# Sequence edits to a nanobody against a CARD domain-containing protein

The target was a CARD domain-containing protein from Theria, possibly a single domain of it.

Target sequence: MADNILRAKRKQFINSVGEGTINGLLDELLEKKVLNQEEMERIKLVNDTVMDKARDLCDSVTRKGPQASQILLTYICNEDVYLAGVLQLS

Starting nanobody, numbered sequentially along the chain: EVQLLESGGGEVQPGGSLRLSCAASGFTFSDYAMHWYRQAPGKQREWVSTISRGGKTKYASSVKGRFTISRDNAKNTLYLQMSSLRAEDTAVYYCAKLNPALLFSENNKYWGQGTLVTVKP

Here is the predicted structure of the unmutated complex.
Amino acid sequence: MADNILRAKRKQFINSVGEGTINGLLDELLEKKVLNQEEMERIKLVNDTVMDKARDLCDSVTRKGPQASQILLTYICNEDVYLAGVLQLS
Amino acid sequence: EVQLLESGGGEVQPGGSLRLSCAASGFTFSDYAMHWYRQAPGKQREWVSTISRGGKTKYASSVKGRFTISRDNAKNTLYLQMSSLRAEDTAVYYCAKLNPALLFSENNKYWGQGTLVTVKP
């Protein structure tokens, strides 16, 4: 299940993701209704560092289950080919 | 259903050039990264190049500077411009797209039928 995979890749994601990909993920997850506006704004605005944003985003999506987690991982595979390589996703 | 159809392969002399195309259908082409792979006789299939949905490119070291991946989202077509071809580039070239349902399987991609490139000595 994609949520178990995201959970297993959590440390690598937090340590390797850039702010550009986080912002793109927030936009994608809002569009796909995985996150609502309030959740997106909290992740983007309440967290001070890129790593804190990444942690909040990863944990929030993992808690939403396998379909939400698959949307996040698929975005990475299609948009951030370097991060996808680091996470061994493709 | 996802269909990928490669074309443009053929025989070429060392130092020559070829342009491969991959016609895609059955999915929203512009939403996906697209990949080229190749398989030489008696070898495992190997990654050649990737273009992200936003157009960022990545290349295997063996082809960097000689091959150029590109896409035309209006035509649902992926391209590989190959230049300065060498004997070791002889292979069947495959177009590939991620199957998100199989994300972590070894068989996590849709594949075309392949197009043969032969670099003659």
């Amino acid at each position: 299940m994609a949520d178990n995979i995201l959970r297993a890749k959590r440390k690598q994601f937090i340590n390797s993701v850039g702010e550009g990909t986080i912002n793109g993920l927030l936009d994608e997850l809002l569009e796909k209704k995985v996150l609502n506006q309030e959740e997106m704004e909290r992740i983007k605005l309440v967290n001070d560092t890129v790593m804190d944003k990444a942690r909040d985003l990863c944990d929030s999506v993992t808690r939403k289950g396998p379909q939400a987690s698959q949307i996040l991982l698929t975005y990475i595979c299609n948009e951030d080919v370097y991060l996808a390589g680091v996470l061994q996703l493709s | 259903e996802v269909q990928l159809l490669e074309s443009g392969g053929g025989e070429v002399q060392p130092g020559g050039s070829l342009r491969l195309s991959c016609a895609a259908s059955g999915f929203t082409f512009s939403d996906y990264a697209m990949h080229w792979y190749r398989q030489a006789p008696g070898k495992q299939r190997e990654w050649v190049s990737t273009i992200s949905r936003g157009g960022k490119t990545k290349y295997a070291s063996s082809v960097k500077g000689r091959f150029t991946i590109s896409r035309d989202n209006a035509k649902n077509t992926l391209y590989l411009q190959m230049s300065s071809l060498r004997a070791e580039d002889t292979a069947v070239y495959y177009c590939a797209k991620l199957n998100p349902a199989l994300l972590f399987s070894e068989n996590n991609k849709y594949w075309g039928q392949g197009t043969l490139v032969t670099v003659k000595p």

All structures and effects on binding described here were inferred from computational predictions, and none was measured.

## Trial 1: Histidine in place of Arg53

The variant with histidine in place of the binder's Arg53 was predicted to lose much of its affinity. In CDR2, the arginine had formed a salt bridge with target Glu79 and a backbone hydrogen bond with target Asn78. Histidine, shorter and mostly neutral, probably could not replace that charge pairing, and no reliable complex emerged.

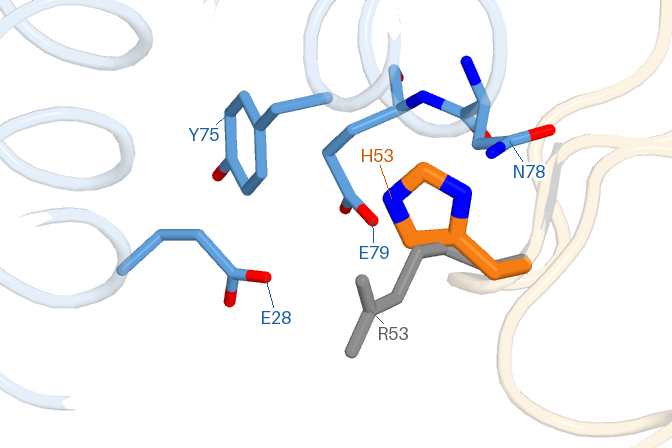
Histidine (orange) in place of Arg53 (gray), overlaid on the earlier pose, with target Glu28, Tyr75, Asn78 and Glu79 in blue. The close-ups each come from a single predicted structure, whose polar contacts are dashed; some don't hold up in repeat predictions, and the text doesn't count them.

## Trial 2: Serine in place of Gly54

Predicted affinity went up with serine in place of Gly54, and this variant became the current lead. The CDR2 glycine had only grazed target Glu79, whereas serine hydrogen-bonded to it through both backbone and side chain, a natural fit for a carboxylate. Binder Arg53 also gained a salt bridge to target Glu28 and contact with target Tyr75, while binder Thr50 left target Val81.

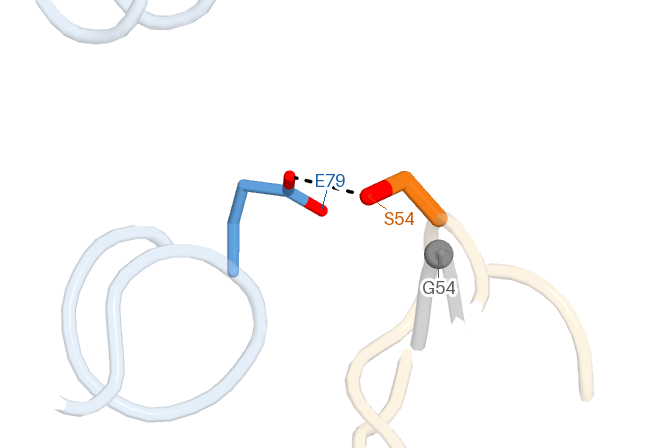
Serine in place of Gly54, beside target Glu79.

## Trial 3: Glycine in place of Phe104

With glycine in place of Phe104, modelled binding was far better, and the edit joined Ser54 in the current lead. The CDR3 ring had rested against target Ala2, Ile5 and Leu73, while glycine merely brushed Ile5.

Binder Leu98 and Pro100 gained packing against target Thr74, and Pro100 against target Gln70, although binder Ser54 and Pro100 lost backbone hydrogen bonds. Removing the bulky ring may have let the loop settle better against that helix.

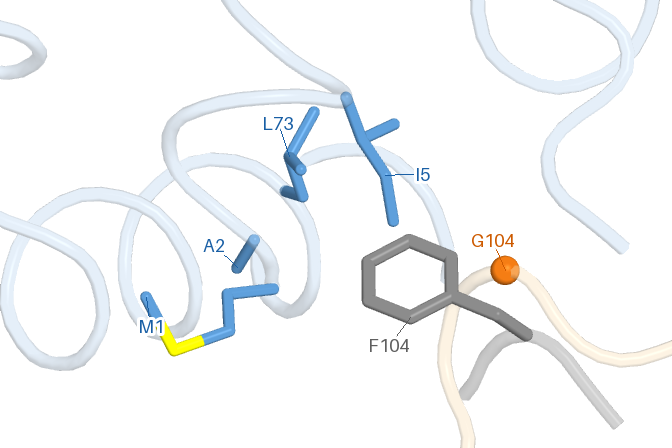
Glycine in place of Phe104, with target Met1, Ala2, Ile5 and Leu73.

## Trial 4: Histidine in place of Ser54

Once the binder took on histidine in place of Ser54, its engagement was expected to be impaired. The ring hardly touched target Glu79, so serine's hydrogen bond was gone. Binder Ser52 also lost contact with that glutamate, and binder Arg53 with target Glu28 and Tyr75, suggesting that the extra bulk disturbed CDR2.

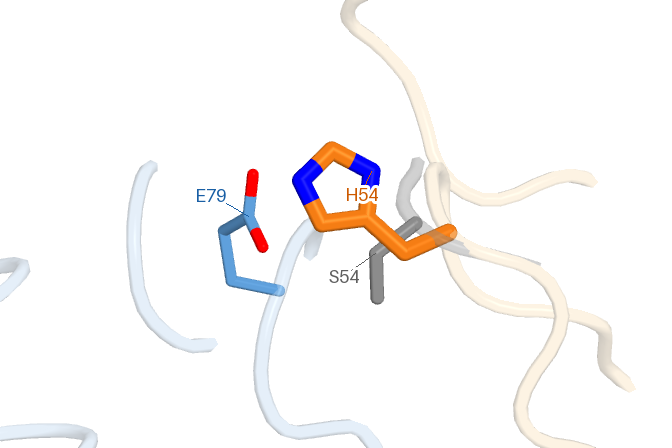
Histidine in place of Ser54, near target Glu79.

## Trial 5: Lysine in place of Ser52

For lysine in place of Ser52, the predicted direction of binding was sharply downward. The small CDR2 serine had sat against target Glu79, and the variant could not be placed with confidence. Lysine's charge should suit a glutamate, so its length may have been the obstacle.

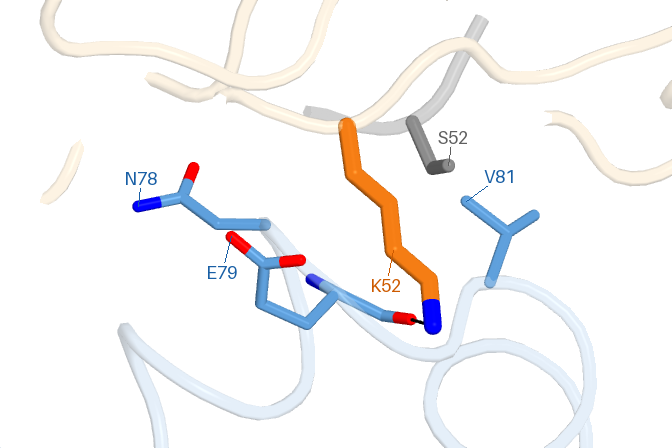
Lysine in place of Ser52, with target Asn78, Glu79 and Val81.

## Trial 6: Threonine in place of Pro100 and Lys109

The variant with threonine in place of both Pro100 and Lys109 was predicted to lose a great deal of affinity. In CDR3, proline had packed against target Gln70 and Thr74, while lysine scarcely reached target Ser90. The new binding geometry was uncertain, and neither edit could be blamed alone.

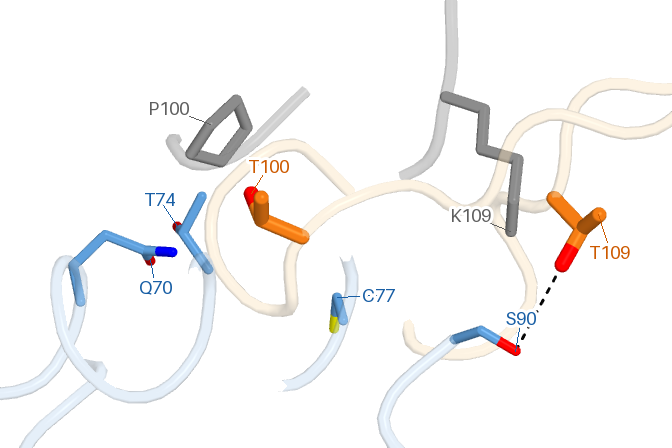
Threonines in place of Pro100 and Lys109, with target Gln70, Thr74, Cys77 and Ser90.

## Trial 7: Arginine in place of Ala33, glutamine in place of Leu98

Predicted affinity fell steeply with arginine at 33 and glutamine at 98. Ala33, in CDR1, had nestled against target Asn78 and hydrogen-bonded to it through the backbone. Leu98, in CDR3, had covered target Thr74 and Cys77. No dependable structure resulted, perhaps through crowding at one site, added polarity at the other, or both.

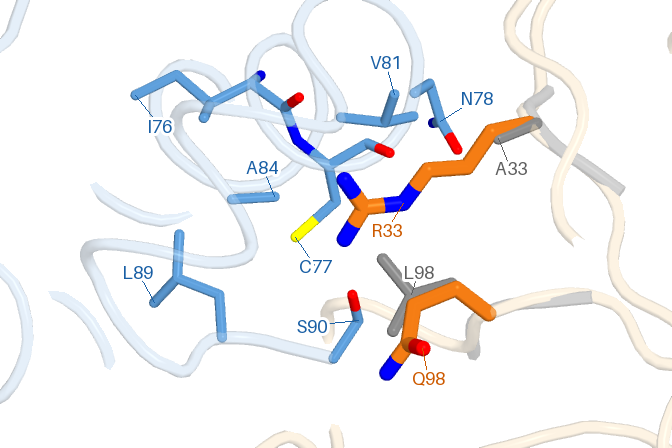
Arginine in place of Ala33 and glutamine in place of Leu98, overlaid on the earlier pose near target Cys77, Asn78 and Val81.

## Trial 8: Phenylalanine in place of Leu103, threonine in place of Lys109

With phenylalanine at 103 and threonine at 109, both in CDR3, computed binding was far worse. The ring lay against target Gln70 instead of leucine's partner, target Leu73, and the threonine made no consistent contact. Binder Leu98 and Pro100 lost some packing, and binder Asn108 lost its hydrogen bond to the backbone of target Leu89, suggesting a wider loop shift.

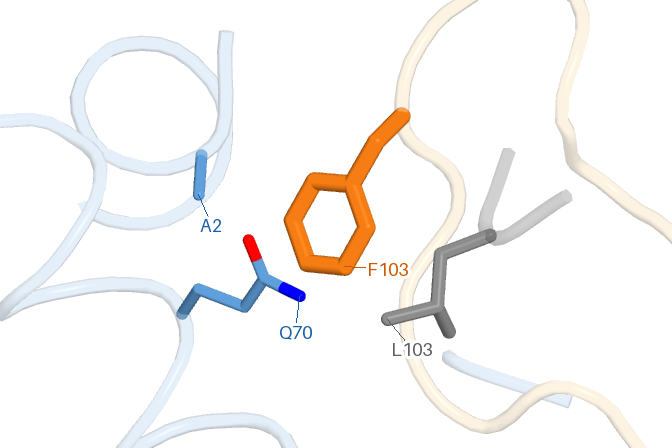
Phenylalanine in place of Leu103 near target Ala2 and Gln70, with the earlier binder overlaid on the new pose.

## Trial 9: Arginine in place of Ser54

Giving the binder arginine in place of Ser54 was expected to impair engagement. Arginine traded serine's hydrogen bond for a salt bridge with target Glu79. However, binder Arg53 lost target Glu28 and Tyr75, and binder Leu98 lost target Thr74. The new charge pair apparently did not repay those losses.

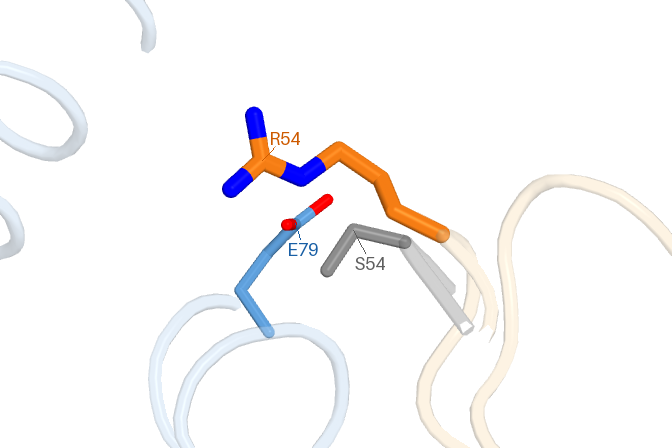
Arginine in place of Ser54, beside target Glu79.

## Trial 10: Asparagine in place of Pro100

Asparagine in place of Pro100 sent predicted binding downward. It still touched target Thr74 and exchanged packing against target Gln70 for a backbone hydrogen bond. Meanwhile, binder Leu98 came off target Thr74, and binder Lys58 off target Val81. Proline's rigid ring may have helped hold CDR3 in shape.

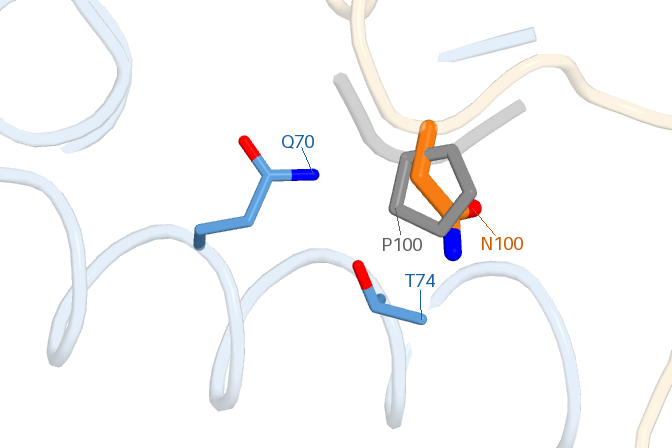
Asparagine in place of Pro100, with target Gln70 and Thr74.

## Trial 11: Lysine in place of Leu103

The variant with lysine in place of Leu103 was predicted to bind much more weakly. Leucine had made a hydrophobic contact with target Leu73, and the variant gave no trustworthy arrangement. A charged side chain was probably a poor match for that nonpolar patch.

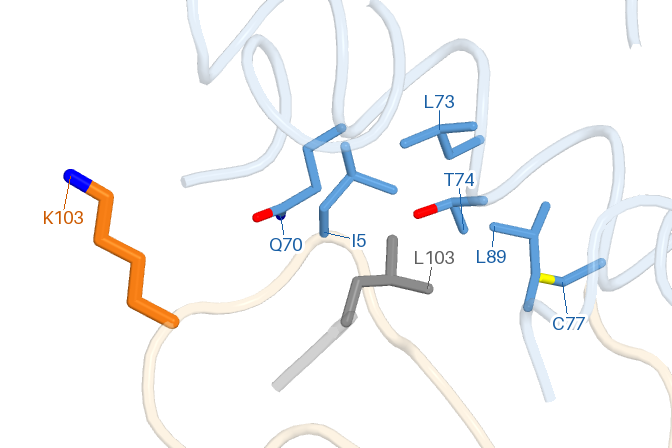
Lysine in place of Leu103, overlaid on the earlier pose near target Ile5, Gln70 and Leu73.

## Trial 12: Asparagine in place of Ser52

Predicted affinity dropped sharply with asparagine in place of Ser52. Serine had fitted against target Glu79, but the variant's position on the target was unresolved. Since asparagine is also polar and uncharged, size or shape seemed the likelier problem.

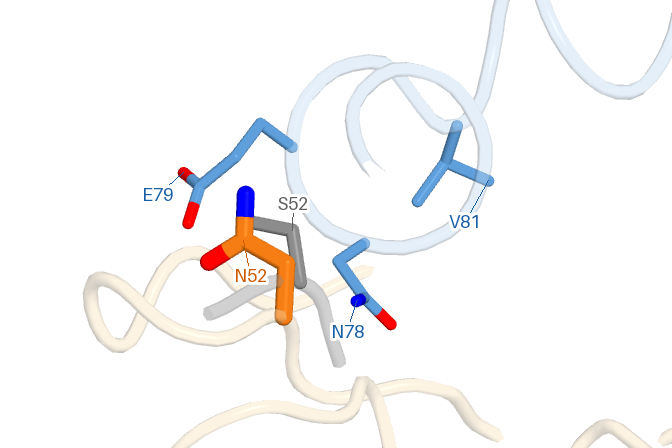
Asparagine in place of Ser52, with target Asn78, Glu79 and Val81.

## Trial 13: Methionine in place of Ser52, valine in place of Lys58

With methionine at 52 and valine at 58, modelled binding was much worse. Methionine leaned on target Glu79 and Val81, while valine, further along CDR2, nearly lost the contact that the longer lysine had made with that same Val81. Binder Ser54 regained its backbone hydrogen bond to target Glu79. These mixed changes did not explain so large a drop.

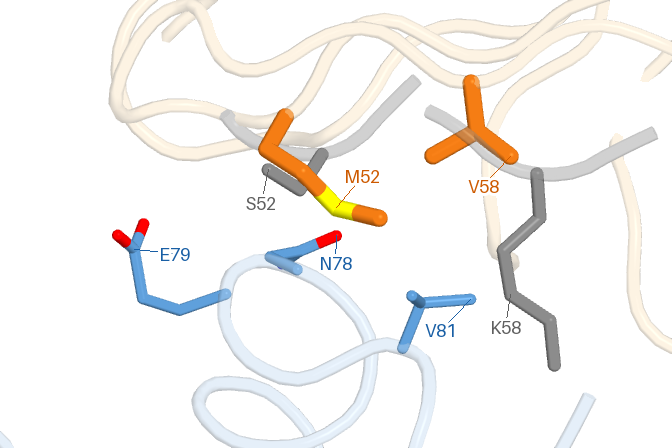
Methionine in place of Ser52 and valine in place of Lys58, with target Asn78, Glu79 and Val81.

## Trial 14: Threonine in place of Ser54, serine in place of Asn108

When the binder took on threonine at 54 and serine at 108, its predicted engagement was severely impaired. The original residues had hydrogen-bonded to target Glu79 and the backbone of target Leu89, respectively. Threonine's extra methyl or serine's shorter reach could have disrupted those bonds, but the structure was too uncertain to tell.

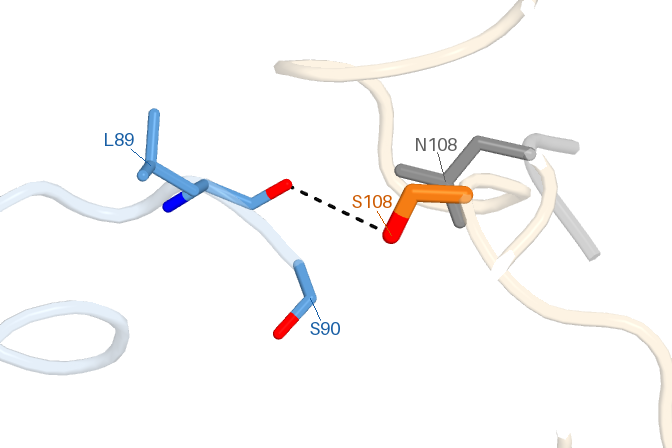
Serine in place of Asn108, with target Leu89 and Ser90.

## Trial 15: Glycine in place of Pro100

For glycine in place of Pro100, computed binding moved downward. Without the ring, the position only skimmed target Gln70 and Thr74. Binder Leu98 also lost target Thr74, and binder Asn108 its bond to target Leu89, consistent with a looser CDR3.

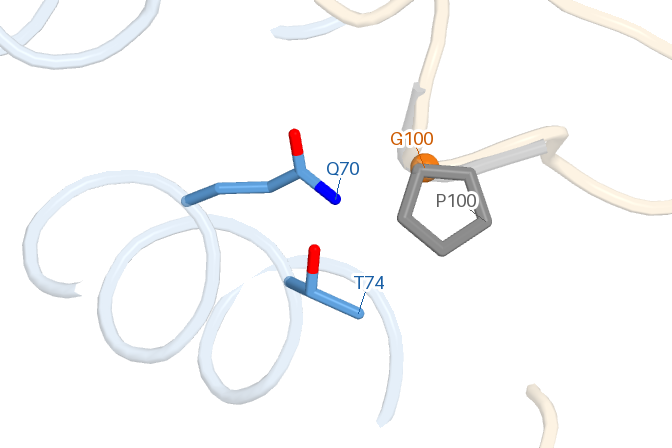
Glycine in place of Pro100, with target Gln70 and Thr74.

## Trial 16: Histidine in place of Leu103

The variant with histidine in place of Leu103 was expected to suffer a large loss of affinity. It yielded no convincing complex. The flat, polar ring probably could not reproduce leucine's aliphatic fit against target Leu73.

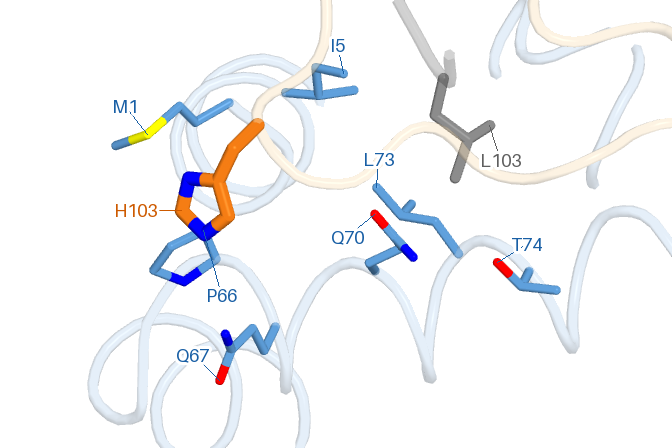
Histidine in place of Leu103, overlaid on the earlier pose near target Ile5, Gln70 and Leu73.

## Trial 17: Phenylalanine in place of Tyr32, glutamate in place of Arg53

Predicted affinity plunged with phenylalanine at 32 and glutamate at 53. Tyr32, in CDR1, had rested on target Asn78, and binder Arg53 had bridged target Glu28 and Glu79. The variant had no reliable placement. Repulsion from those acidic residues was a plausible cause, although the two edits were not separated.

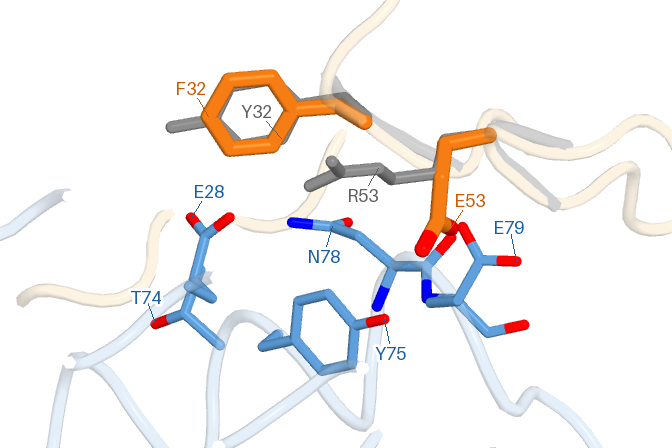
Phenylalanine in place of Tyr32 and glutamate in place of Arg53, overlaid on the earlier pose near target Glu28, Asn78 and Glu79.

## Trial 18: Valine in place of Pro100, tyrosine in place of Lys109

With valine at 100 and tyrosine at 109, predicted binding was far worse. Tyrosine packed against and hydrogen-bonded to target Ser90, which lysine had hardly reached. Valine kept target Thr74 but lost target Gln70, and binder Leu98 again slipped off target Thr74. The new contacts may have been too little to offset a less well-seated CDR3.

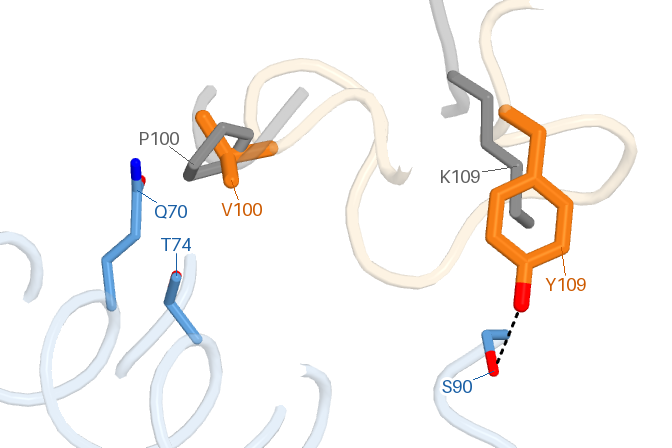
Valine in place of Pro100 and tyrosine in place of Lys109, with target Gln70, Thr74 and Ser90.

## Trial 19: Threonine in place of Tyr32 and Ser52

Taking on threonine in place of both Tyr32 and Ser52 was predicted to enhance engagement, and both edits entered the current lead. Binder Thr32 gave up most of tyrosine's contact with target Asn78, while binder Thr52 stayed against target Glu79. That glutamate regained a backbone hydrogen bond from binder Ser54 but lost its salt bridge with binder Arg53. The contacts did not clearly explain the gain, and neither edit was tested alone.

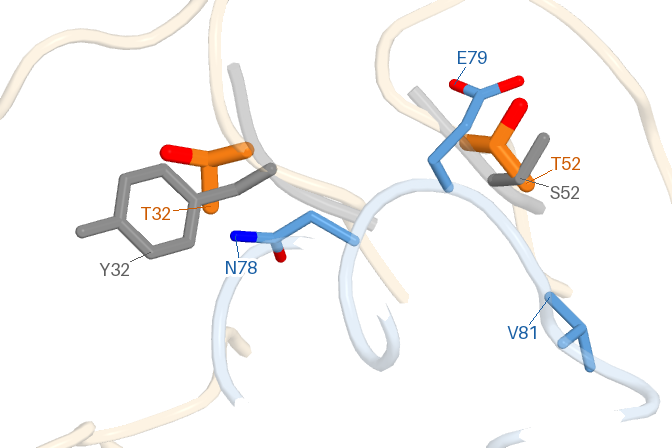
Threonines in place of Tyr32 and Ser52, with target Asn78, Glu79 and Val81.

## The resulting design and what the predictions favored

The best design overall came from trial 19 and carried threonine in place of Tyr32 and Ser52, serine in place of Gly54 and glycine in place of Phe104. Its interface was confidently modelled, and its predicted binding was far better than the starting nanobody's.

Final sequence: EVQLLESGGGEVQPGGSLRLSCAASGFTFSDTAMHWYRQAPGKQREWVSTITRSGKTKYASSVKGRFTISRDNAKNTLYLQMSSLRAEDTAVYYCAKLNPALLGSENNKYWGQGTLVTVKP

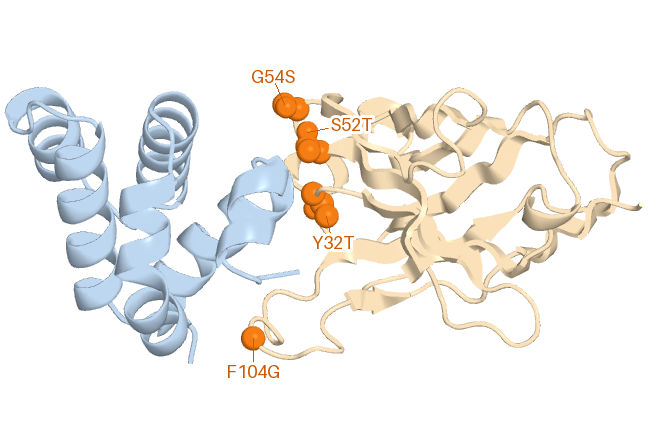
The final complex, with the target pale blue, the binder pale orange and the side chains changed from the start as orange spheres.

Around target Asn78 and Glu79, the predictions favored an arginine flanked by small hydroxyl residues: serine or threonine at binder position 52, arginine at 53 reaching target Glu28, and serine at 54. Binder Asp31 and Ala33 added backbone hydrogen bonds to target Asn78, though Asp31 sat near the like charge of target Glu28. Binder Lys56 paired with target Glu79, and binder Lys58 lay against target Val81.

Along the target helix from Gln70 to Cys77, they favored nonpolar packing by binder Leu98, Pro100 and Leu103, with glycine preferred to phenylalanine at 104. Binder Asn108 tied this loop to the backbone of target Leu89.

The predictions argued against replacing binder Arg53 or Pro100, putting anything larger than threonine at 52 or serine at 54, and placing polar residues at 103. They also gave reason to distrust a new salt bridge or hydrogen bond that came at the cost of packing elsewhere.